User: A helix glutamate on NHP2-like protein 1 sits ringed by this antibody Fv's loops. How do substitutions around it fare?
Target: LPYPTTTTHTHAHRDVEQEVNPKAYPLADAQLSKTILDLVQQASNYKQLRKGANEATKTLNRGLAEFIVMAADAEPLEIILHLPLLCEDKNVPYVFVRSKQALGRACGVSRPVIATSVTIKEGSQLKPQIQSIQQAIERLLV
Starting Fv: VH: EVQLVESGGGLVQPGGSLRLSCAASGFTIKDHRMSWVRQAPGKGLEWVATISLFYGITYYLDSVKGRFTISRDSSKNTLYLQMNSLRAEDTAVYYCAPVSVKGFEYWGQGTLVTVSS VL: DIQMTQSPSSLSASVGDRVTITCKASQNLNNLVAWYQQKPGKAPKTLIYLANKLHTGVPSRFSGSGSGTDFTLTISSLQPEDFATYFCLQALFFESTFGQGTKVEIK

Folding the sequences together gives this model.
């Protein structure tokens, strides 16, 4: 299989095991997800966050996106699958977290969010955090 | 100007191996998502493999998984397809091409692989 | 695996005819579809990308339409140089799929 499938995404033994779509790749593990969602919350606080698949697409096309976070449980996932391709075309790092509900909470909203864009802002403290997250993602892929 | 030159094709017996090369000029292979596409004589186009840009992940047509390996060498600006355990149905012209959300915009002339006893 | 079902597999037409070729996908592709023309012994040539955008240098008689699962290539007035084989391509993800092709022949 070209996609990694890992059972580490289902650590809660009391729940029915959910299989993540292998196209939602790379998928952050639980610890990395916490770090990513903290970044999203900080980006919101710094007004460096756009929410939604359409907004993410716009920021990528305009050269404003620095990091894209998507939810692996988007239904259907196909509505955001153009984002990894566009990120690659624009040389922007990207990652999936498991839960659109968790992503929504990190964005400061009470609804699910399936995609976000952390945007470029000169002088922002977020750049080193994005680089650290990117390095962590790269270690998972090796 | 973008140019893609495929090479390494030839006649090989079933079970044999070949390594195809794709030399690029006018762009840097490491900066693009790259694919191999093949076309059997008189048949349609068939995608074979892709290596993704940002994370370097490889994807394969089901019938070639475990037999073919896509790779690249940035120092030579060259894409490779290692083909092992070749079968008669692998006979085709093989093209390399960069790929984006616009699809395959540039194609080489291809290199012919013939697998026959 | 995303399946691309292209129809018809072949057709005969006269110069000046309107020609329509369709592709149906097994899942939603948004607009990530391209169309190609191929003449014997030649590499394919891009006609349409992103479902409906005309590639540079392609005559305006070619057009693309559709979104989601159903996509169409139209040649509004067939010219002698348009007799070729046509392919659709899905590019939704890193695994690409071509339709099986439509051969357009002179009547």
């Amino acid at each position: 299989l070209p996609y990694p499938t890992t059972t580490t995404h289902t650590h809660a033994h009391r729940d029915v095991e959910q299989e993540v779509n292998p196209k939602a790749y790379p998928l952050a593990d639980a610890q990395l997800s916490k770090t990513i969602l903290d970044l999203v919350q900080q980006a919101s606080n710094y007004k460096q966050l756009r929410k939604g698949a359409n907004e993410a697409t716009k920021t990528l096309n305009r050269g404003l996106a620095e990091f894209i976070v998507m939810a692996a449980d988007a239904e259907p996932l196909e509505i955001i699958l153009h984002l990894p391709l566009l990120c690659e075309d624009k040389n922007v790092p990207y990652v999936f977290v498991r839960s659109k509900q968790a992503l929504g909470r990190a964005c400061g909203v009470s609804r699910p969010v399936i995609a976000t864009s952390v945007t470029i802002k000169e002088g922002s403290q977020l750049k080193p955090q994005i680089q650290s997250i990117q390095q962590a993602i790269e270690r998972l892929l090796v | 100007e973008v140019q893609l030159v495929e090479s390494g094709g030839g006649l090989v017996q079933p079970g044999g191996s070949l390594r195809l090369s794709c030399a690029a000029s006018g762009f840097t292979i490491k900066d693009h998502r790259m694919s191999w596409v093949r076309q059997a004589p008189g048949k349609g186009l068939e995608w074979v493999a892709t290596i993704s840009l940002f994370y370097g992940i490889t994807y394969y047509l089901d019938s070639v998984k475990g037999r073919f390996t896509i790779s690249r060498d940035s120092s030579k600006n060259t894409l490779y397809l290692q083909m092992n355990s070749l079968r008669a149905e692998d006979t085709a012209v093989y093209y390399c091409a960069p790929v984006s959300v616009k699809g395959f915009e540039y194609w080489g002339q291809g290199t012919l692989v013939t697998v026959s006893s | 695996d995303i399946q691309m079902t292209q129809s018809p597999s072949s057709l005969s037409a006269s110069v000046g005819d309107r020609v329509t070729i369709t592709c149906k996908a097994s899942q939603n592709l948004n607009n990530l579809v391209a169309w190609y023309q191929q003449k014997p012994g030649k590499a394919p040539k891009t006609l349409i990308y992103l479902a409906n955008k005309l590639h540079t240098g392609v005559p305006s008689r070619f057009s693309g339409s559709g979104s989601g699962t159903d996509f169409t290539l139209t040649i509004s007035s067939l010219q002698p140089e348009d007799f070729a084989t046509y392919f659709c391509l899905q590019a939704l993800f890193f695994e690409s799929t071509f339709g099986q092709g439509t051969k357009v022949e002179i009547k």

Reply: Every structure and outcome here is a prediction, with no measurement behind it. That glutamate is Glu88, near Leu85 and Asp89. Numbering runs sequentially along each chain, and residues not marked heavy-chain or light-chain are the target's. The baseline is the best design so far.

User: The first round changes heavy-chain Leu53, which packs against Glu88, and heavy-chain Ile57, which touches Tyr25, both to Lys. What happens to binding?

Reply: It is predicted to improve, and both are kept. The lysines preserve those contacts, and heavy-chain Lys53 adds a hydrogen bond to Glu88's backbone. Positive charge may suit this acidic patch, though neither substitution is tested alone.

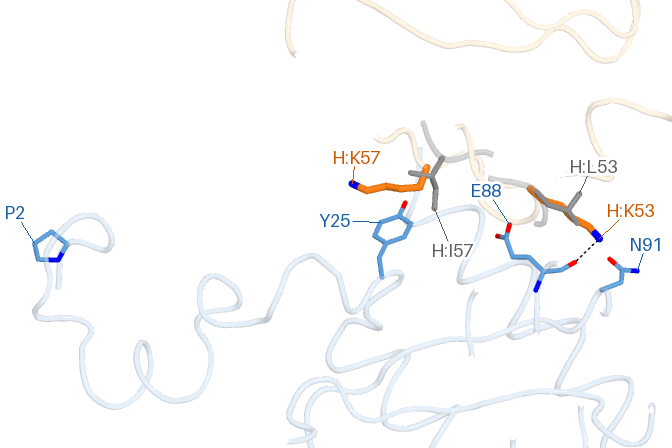
Heavy-chain Leu53 to Lys and Ile57 to Lys near Glu88 and Tyr25, with old side chains gray, new ones orange and target residues blue. Here and below, any dashes link polar atoms that lie close in one sampled model; the discussion ignores those that don't recur across predictions.

User: Heavy-chain Arg33 salt-bridges Asp89, and heavy-chain Val101 touches Leu85 and Asp89. Does Arg33 to Asp with Val101 to Leu outperform the baseline?

Reply: No, predicted binding is far worse, and no reliable pose emerges. Aspartate may repel Glu88 and Asp89, or leucine may crowd the helix.

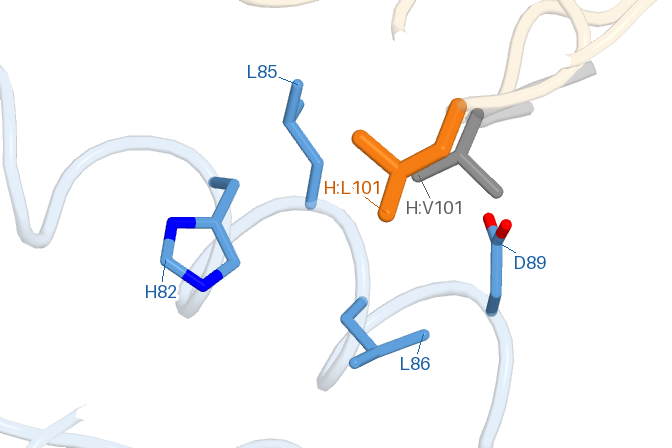
Heavy-chain Val101 to Leu, overlaid on the earlier pose, near Leu85 and Asp89.

User: Take heavy-chain Val101 to Thr with light-chain Leu92 to Tyr, where the leucine touches His82. Does binding drop?

Reply: No, it is predicted to climb, and both join the baseline. Threonine keeps valine's shape and adds a hydrogen bond to Asp89. Tyrosine covers Leu81 and His82 and hydrogen-bonds to His82 and Glu78's backbone. Either could be responsible.

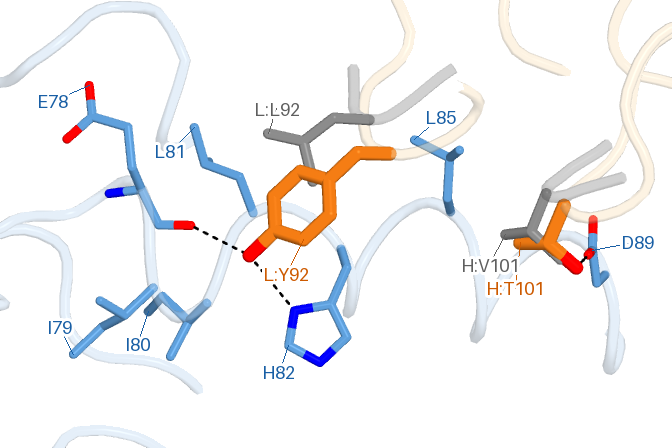
Light-chain Leu92 to Tyr and heavy-chain Val101 to Thr near Glu78, Leu81, His82 and Asp89.

User: Heavy-chain Arg33 now salt-bridges both Glu88 and Asp89, while heavy-chain Ser100 grazes Asp89. How does Arg33 to Tyr with Ser100 to His compare?

Reply: It falls short in predicted affinity. Tyrosine contacts Leu85 and Glu88 and hydrogen-bonds to Asp89, histidine makes little contact, and heavy-chain Ser52 loses its hydrogen bond to Glu88. Two added rings may fit poorly here.

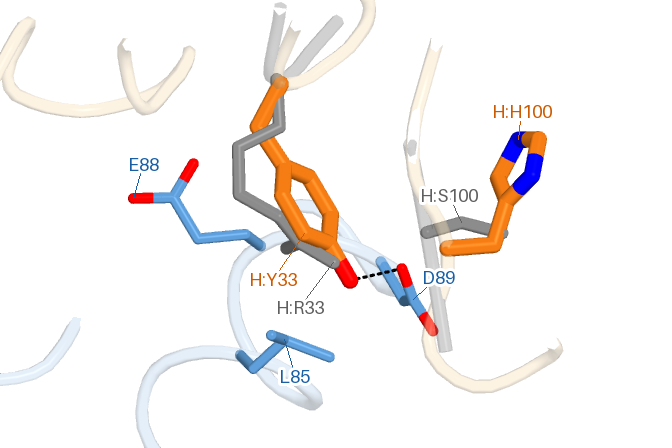
Heavy-chain Arg33 to Tyr and Ser100 to His near Leu85, Glu88 and Asp89.

User: Light-chain Asn30 brushes His82, and light-chain Tyr92 engages Glu78, Leu81 and His82. What do Asn30 to His and Tyr92 to Arg do?

Reply: They impair predicted binding. Histidine finds no lasting contact, and arginine only skims Leu85. Losing the ring over Leu81 and His82 is a plausible cause.

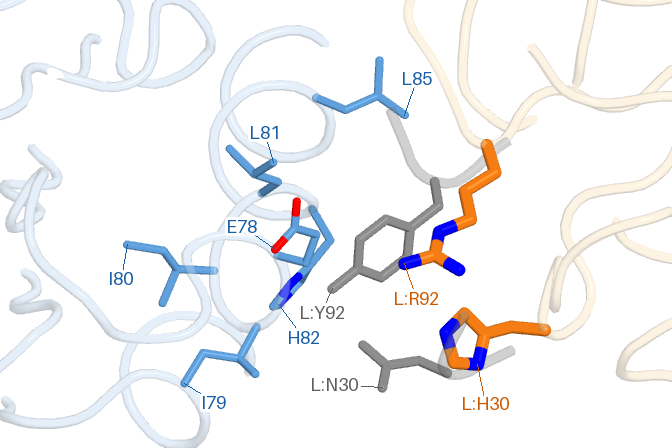
Light-chain Tyr92 to Arg and Asn30 to His near Glu78, Leu81, His82 and Leu85.

User: Heavy-chain Phe54 lies against Glu88, Asn91 through Tyr94, and Gln134; heavy-chain Thr101 holds Leu85 and Asp89. Does Phe54 to Arg with Thr101 to Lys beat the baseline?

Reply: No, it is predicted to do far worse. Arginine gains a salt bridge to Glu138 but abandons most of the ring's contacts. Lysine loses threonine's packing and approaches Lys90, which probably repels it.

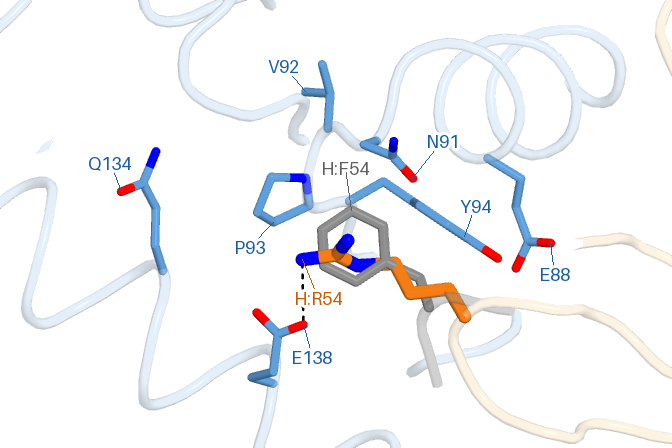
Heavy-chain Phe54 to Arg near Glu88, Val92, Pro93 and Glu138.

User: Light-chain Phe94 rests on Pro84, Leu85 and Glu88. With Phe94 to Leu, does binding drop?

Reply: Yes, the prediction drops. Leucine reaches only Leu85, and Glu88 loses its bonds to heavy-chain Arg33 and Ser52. The broad ring probably helps seat the helix.

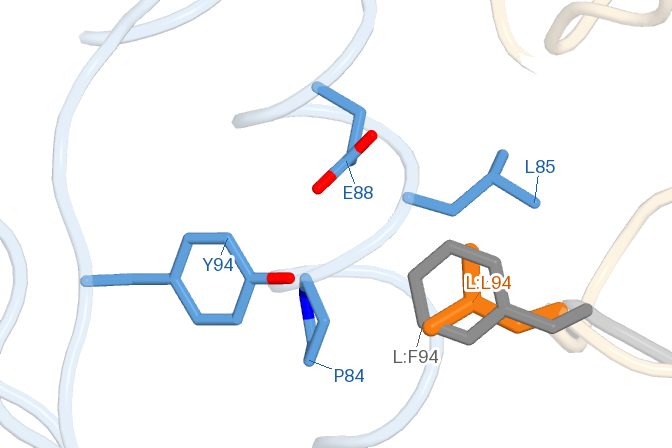
Light-chain Phe94 to Leu near Pro84, Leu85 and Glu88.

User: How does heavy-chain Arg33 to Ser compare? The arginine packs against Leu85 and pairs with Glu88 and Asp89.

Reply: It outperforms the baseline in predicted affinity and is carried forward. Serine hardly reaches Glu88 and both salt bridges vanish, so the contacts don't explain the gain. A small, neutral side chain may simply fit better.

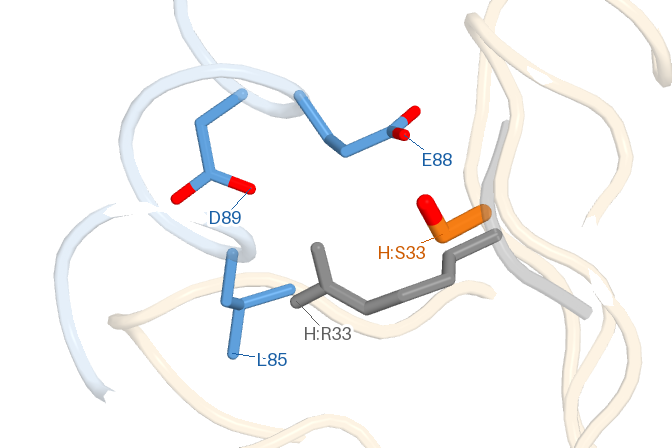
Heavy-chain Arg33 to Ser near Leu85, Glu88 and Asp89.

User: Heavy-chain Thr101 now touches Leu85 and Leu86 and hydrogen-bonds to Asp89. What about Thr101 to Arg?

Reply: That weakens predicted binding. Arginine keeps Leu86 and the backbone hydrogen bond to Asp89, but loses Leu85 and forms no salt bridge. The spot seems to suit something compact.

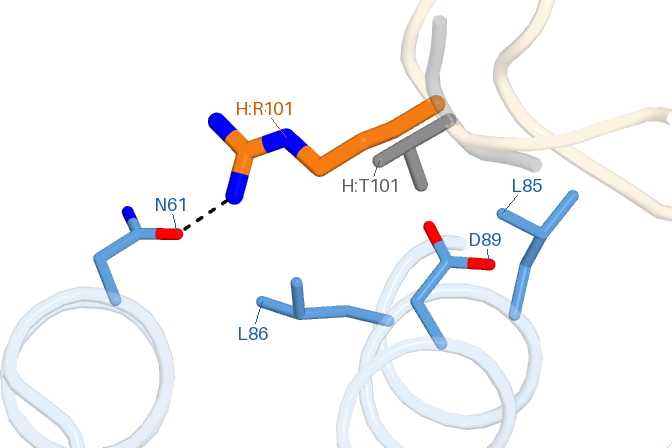
Heavy-chain Thr101 to Arg near Leu85, Leu86 and Asp89.

User: Heavy-chain Lys53 hydrogen-bonds with Glu88, and heavy-chain Thr101 with Asp89. Does Lys53 to Met with Thr101 to Asp outperform the baseline?

Reply: No, it is predicted to fare far worse, with no dependable pose. Removing a positive charge and adding a negative one beside two target acids probably causes repulsion.

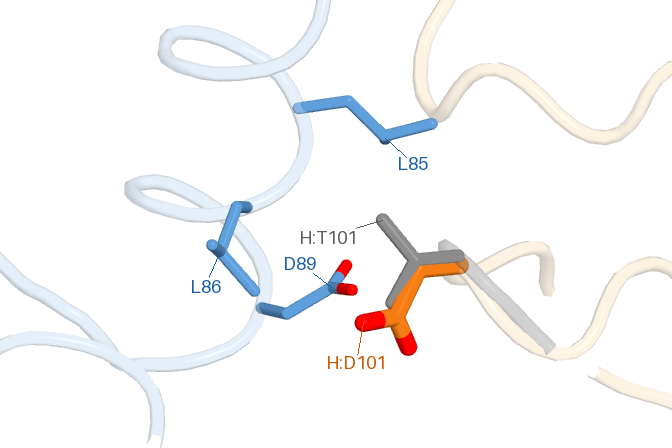
Heavy-chain Thr101 to Asp, overlaid on the earlier pose, near Leu85, Leu86 and Asp89.

User: Consider heavy-chain Lys53 to Arg and Phe54 to His. Both originals contact Glu88, and the ring also covers Asn91, Val92 and Pro93. Does binding drop?

Reply: No, the prediction holds about steady, so the baseline stays. Arginine still bonds to Glu88's backbone and reaches Asn91, while histidine retains only its backbone bond to Glu88. The phenyl packing may be dispensable, or arginine may compensate.

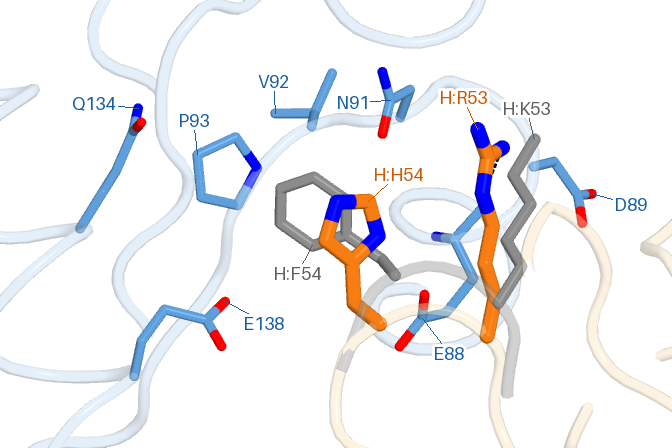
Heavy-chain Phe54 to His and Lys53 to Arg near Glu88, Asn91 and Pro93.

User: Heavy-chain Ser52 hydrogen-bonds to Glu88, and light-chain Phe93 touches Lys23 and Leu81. How does Ser52 to Ala with Phe93 to Leu compare?

Reply: It closely matches the baseline in predicted affinity and is not kept. Alanine packs against Glu88, and leucine retains Leu81. Neither the hydroxyl nor the Lys23 contact appears essential.

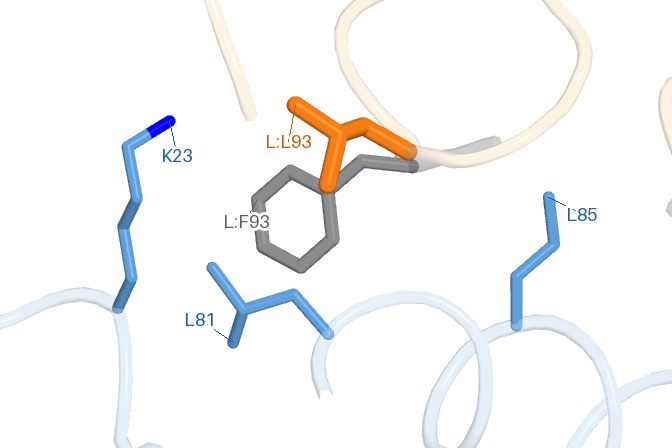
Light-chain Phe93 to Leu near Lys23 and Leu81.

User: Heavy-chain Tyr55 contacts Pro26, Tyr94, Ile137 and Leu141, hydrogen-bonding to Tyr94's backbone. What does Tyr55 to Leu do alongside heavy-chain Thr101 to Tyr, at the Leu85, Leu86 and Asp89 contact?

Reply: Predicted binding suffers greatly. Leucine picks up Glu88 but loses Ile137 and the bond to Tyr94, while the new tyrosine touches only Asp89. One may be too short and the other too bulky.

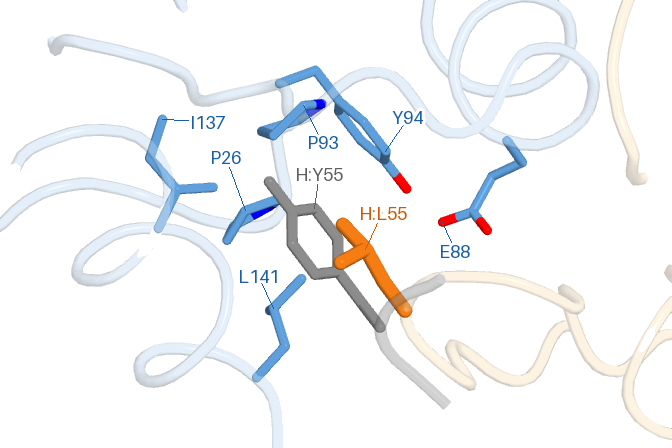
Heavy-chain Tyr55 to Leu near Pro26, Tyr94, Ile137 and Leu141.

User: Heavy-chain Thr101 hydrogen-bonds to Asp89, and light-chain Tyr92 to Glu78 and His82. Do Thr101 to Val and Tyr92 to Phe outperform the baseline?

Reply: No, they are predicted to perform alike, and the baseline stands. The hydroxyl bonds disappear, but valine still covers Leu85 and Leu86, and phenylalanine Leu81 and His82. Shape probably matters more, hinting that the ring drove the third round's gain.

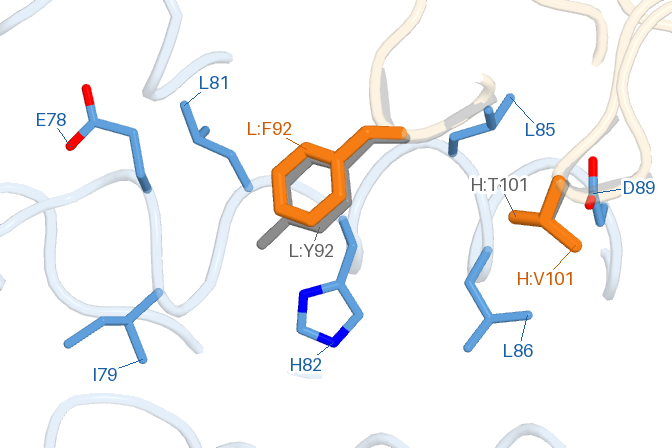
Light-chain Tyr92 to Phe and heavy-chain Thr101 to Val near Leu81, His82, Leu85 and Asp89.

User: Heavy-chain Ser100 skims Leu85 and Asp89, and light-chain Phe94 spans Pro84, Leu85 and Glu88. With Ser100 to Gly and Phe94 to Leu, does binding drop?

Reply: Yes, the prediction drops sharply. Leucine again touches only Leu85, and heavy-chain Lys53 loses its bond to Glu88's backbone. Glycine's contacts stay faint, but it may loosen the loop, compounding the ring's loss.

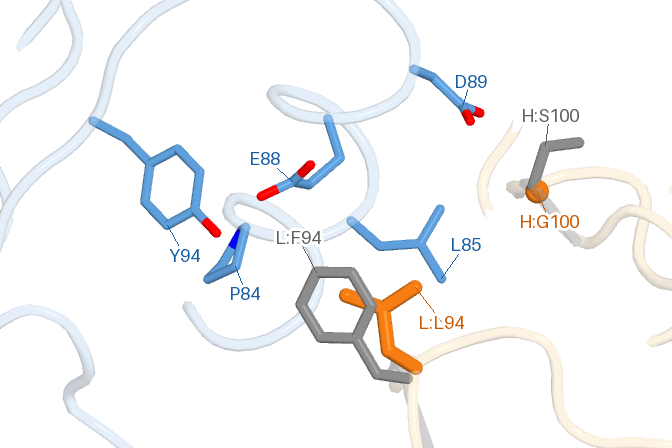
Light-chain Phe94 to Leu and heavy-chain Ser100 to Gly near Pro84, Leu85, Glu88 and Asp89.

User: Which design comes out best, and what does this target want?

Reply: The eighth round's design, predicted to bind far better than the start, with a confidently modelled interface. It carries heavy-chain Ser33, Lys53, Lys57 and Thr101, plus light-chain Tyr92.
Final Fv: VH: EVQLVESGGGLVQPGGSLRLSCAASGFTIKDHSMSWVRQAPGKGLEWVATISKFYGKTYYLDSVKGRFTISRDSSKNTLYLQMNSLRAEDTAVYYCAPVSTKGFEYWGQGTLVTVSS VL: DIQMTQSPSSLSASVGDRVTITCKASQNLNNLVAWYQQKPGKAPKTLIYLANKLHTGVPSRFSGSGSGTDFTLTISSLQPEDFATYFCLQAYFFESTFGQGTKVEIK

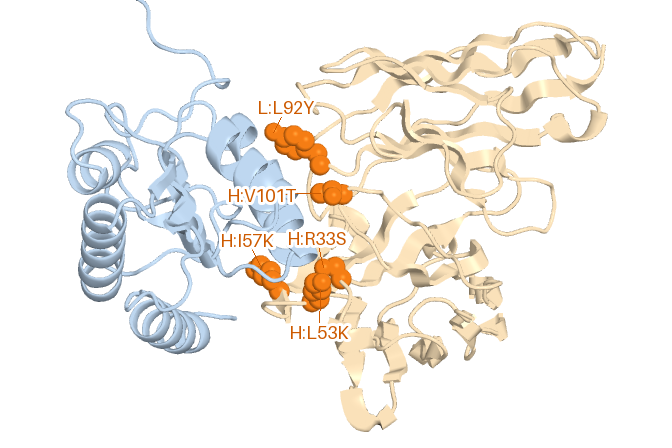
The final complex, with the target pale blue, the binder pale orange and side chains differing from the start as orange spheres.

The predictions favor close packing along the helix from Leu81 to Asp89: aromatic rings at light-chain 92 and 94, and compact threonine or valine at heavy-chain 101. Around Glu88, they favor serine at heavy-chain 33 and, tentatively, a basic residue at heavy-chain 53. Paired substitutions also suggest keeping heavy-chain Tyr55 against Pro26, Tyr94, Ile137 and Leu141. Heavy-chain 52 and light-chain 93 appear more tolerant, as does heavy-chain 54 with histidine.

They disfavor designs with acids facing Glu88 and Asp89, long or bulky side chains at heavy-chain 101, or leucine at light-chain 94. Fit seems to count for more here than extra salt bridges or hydrogen bonds.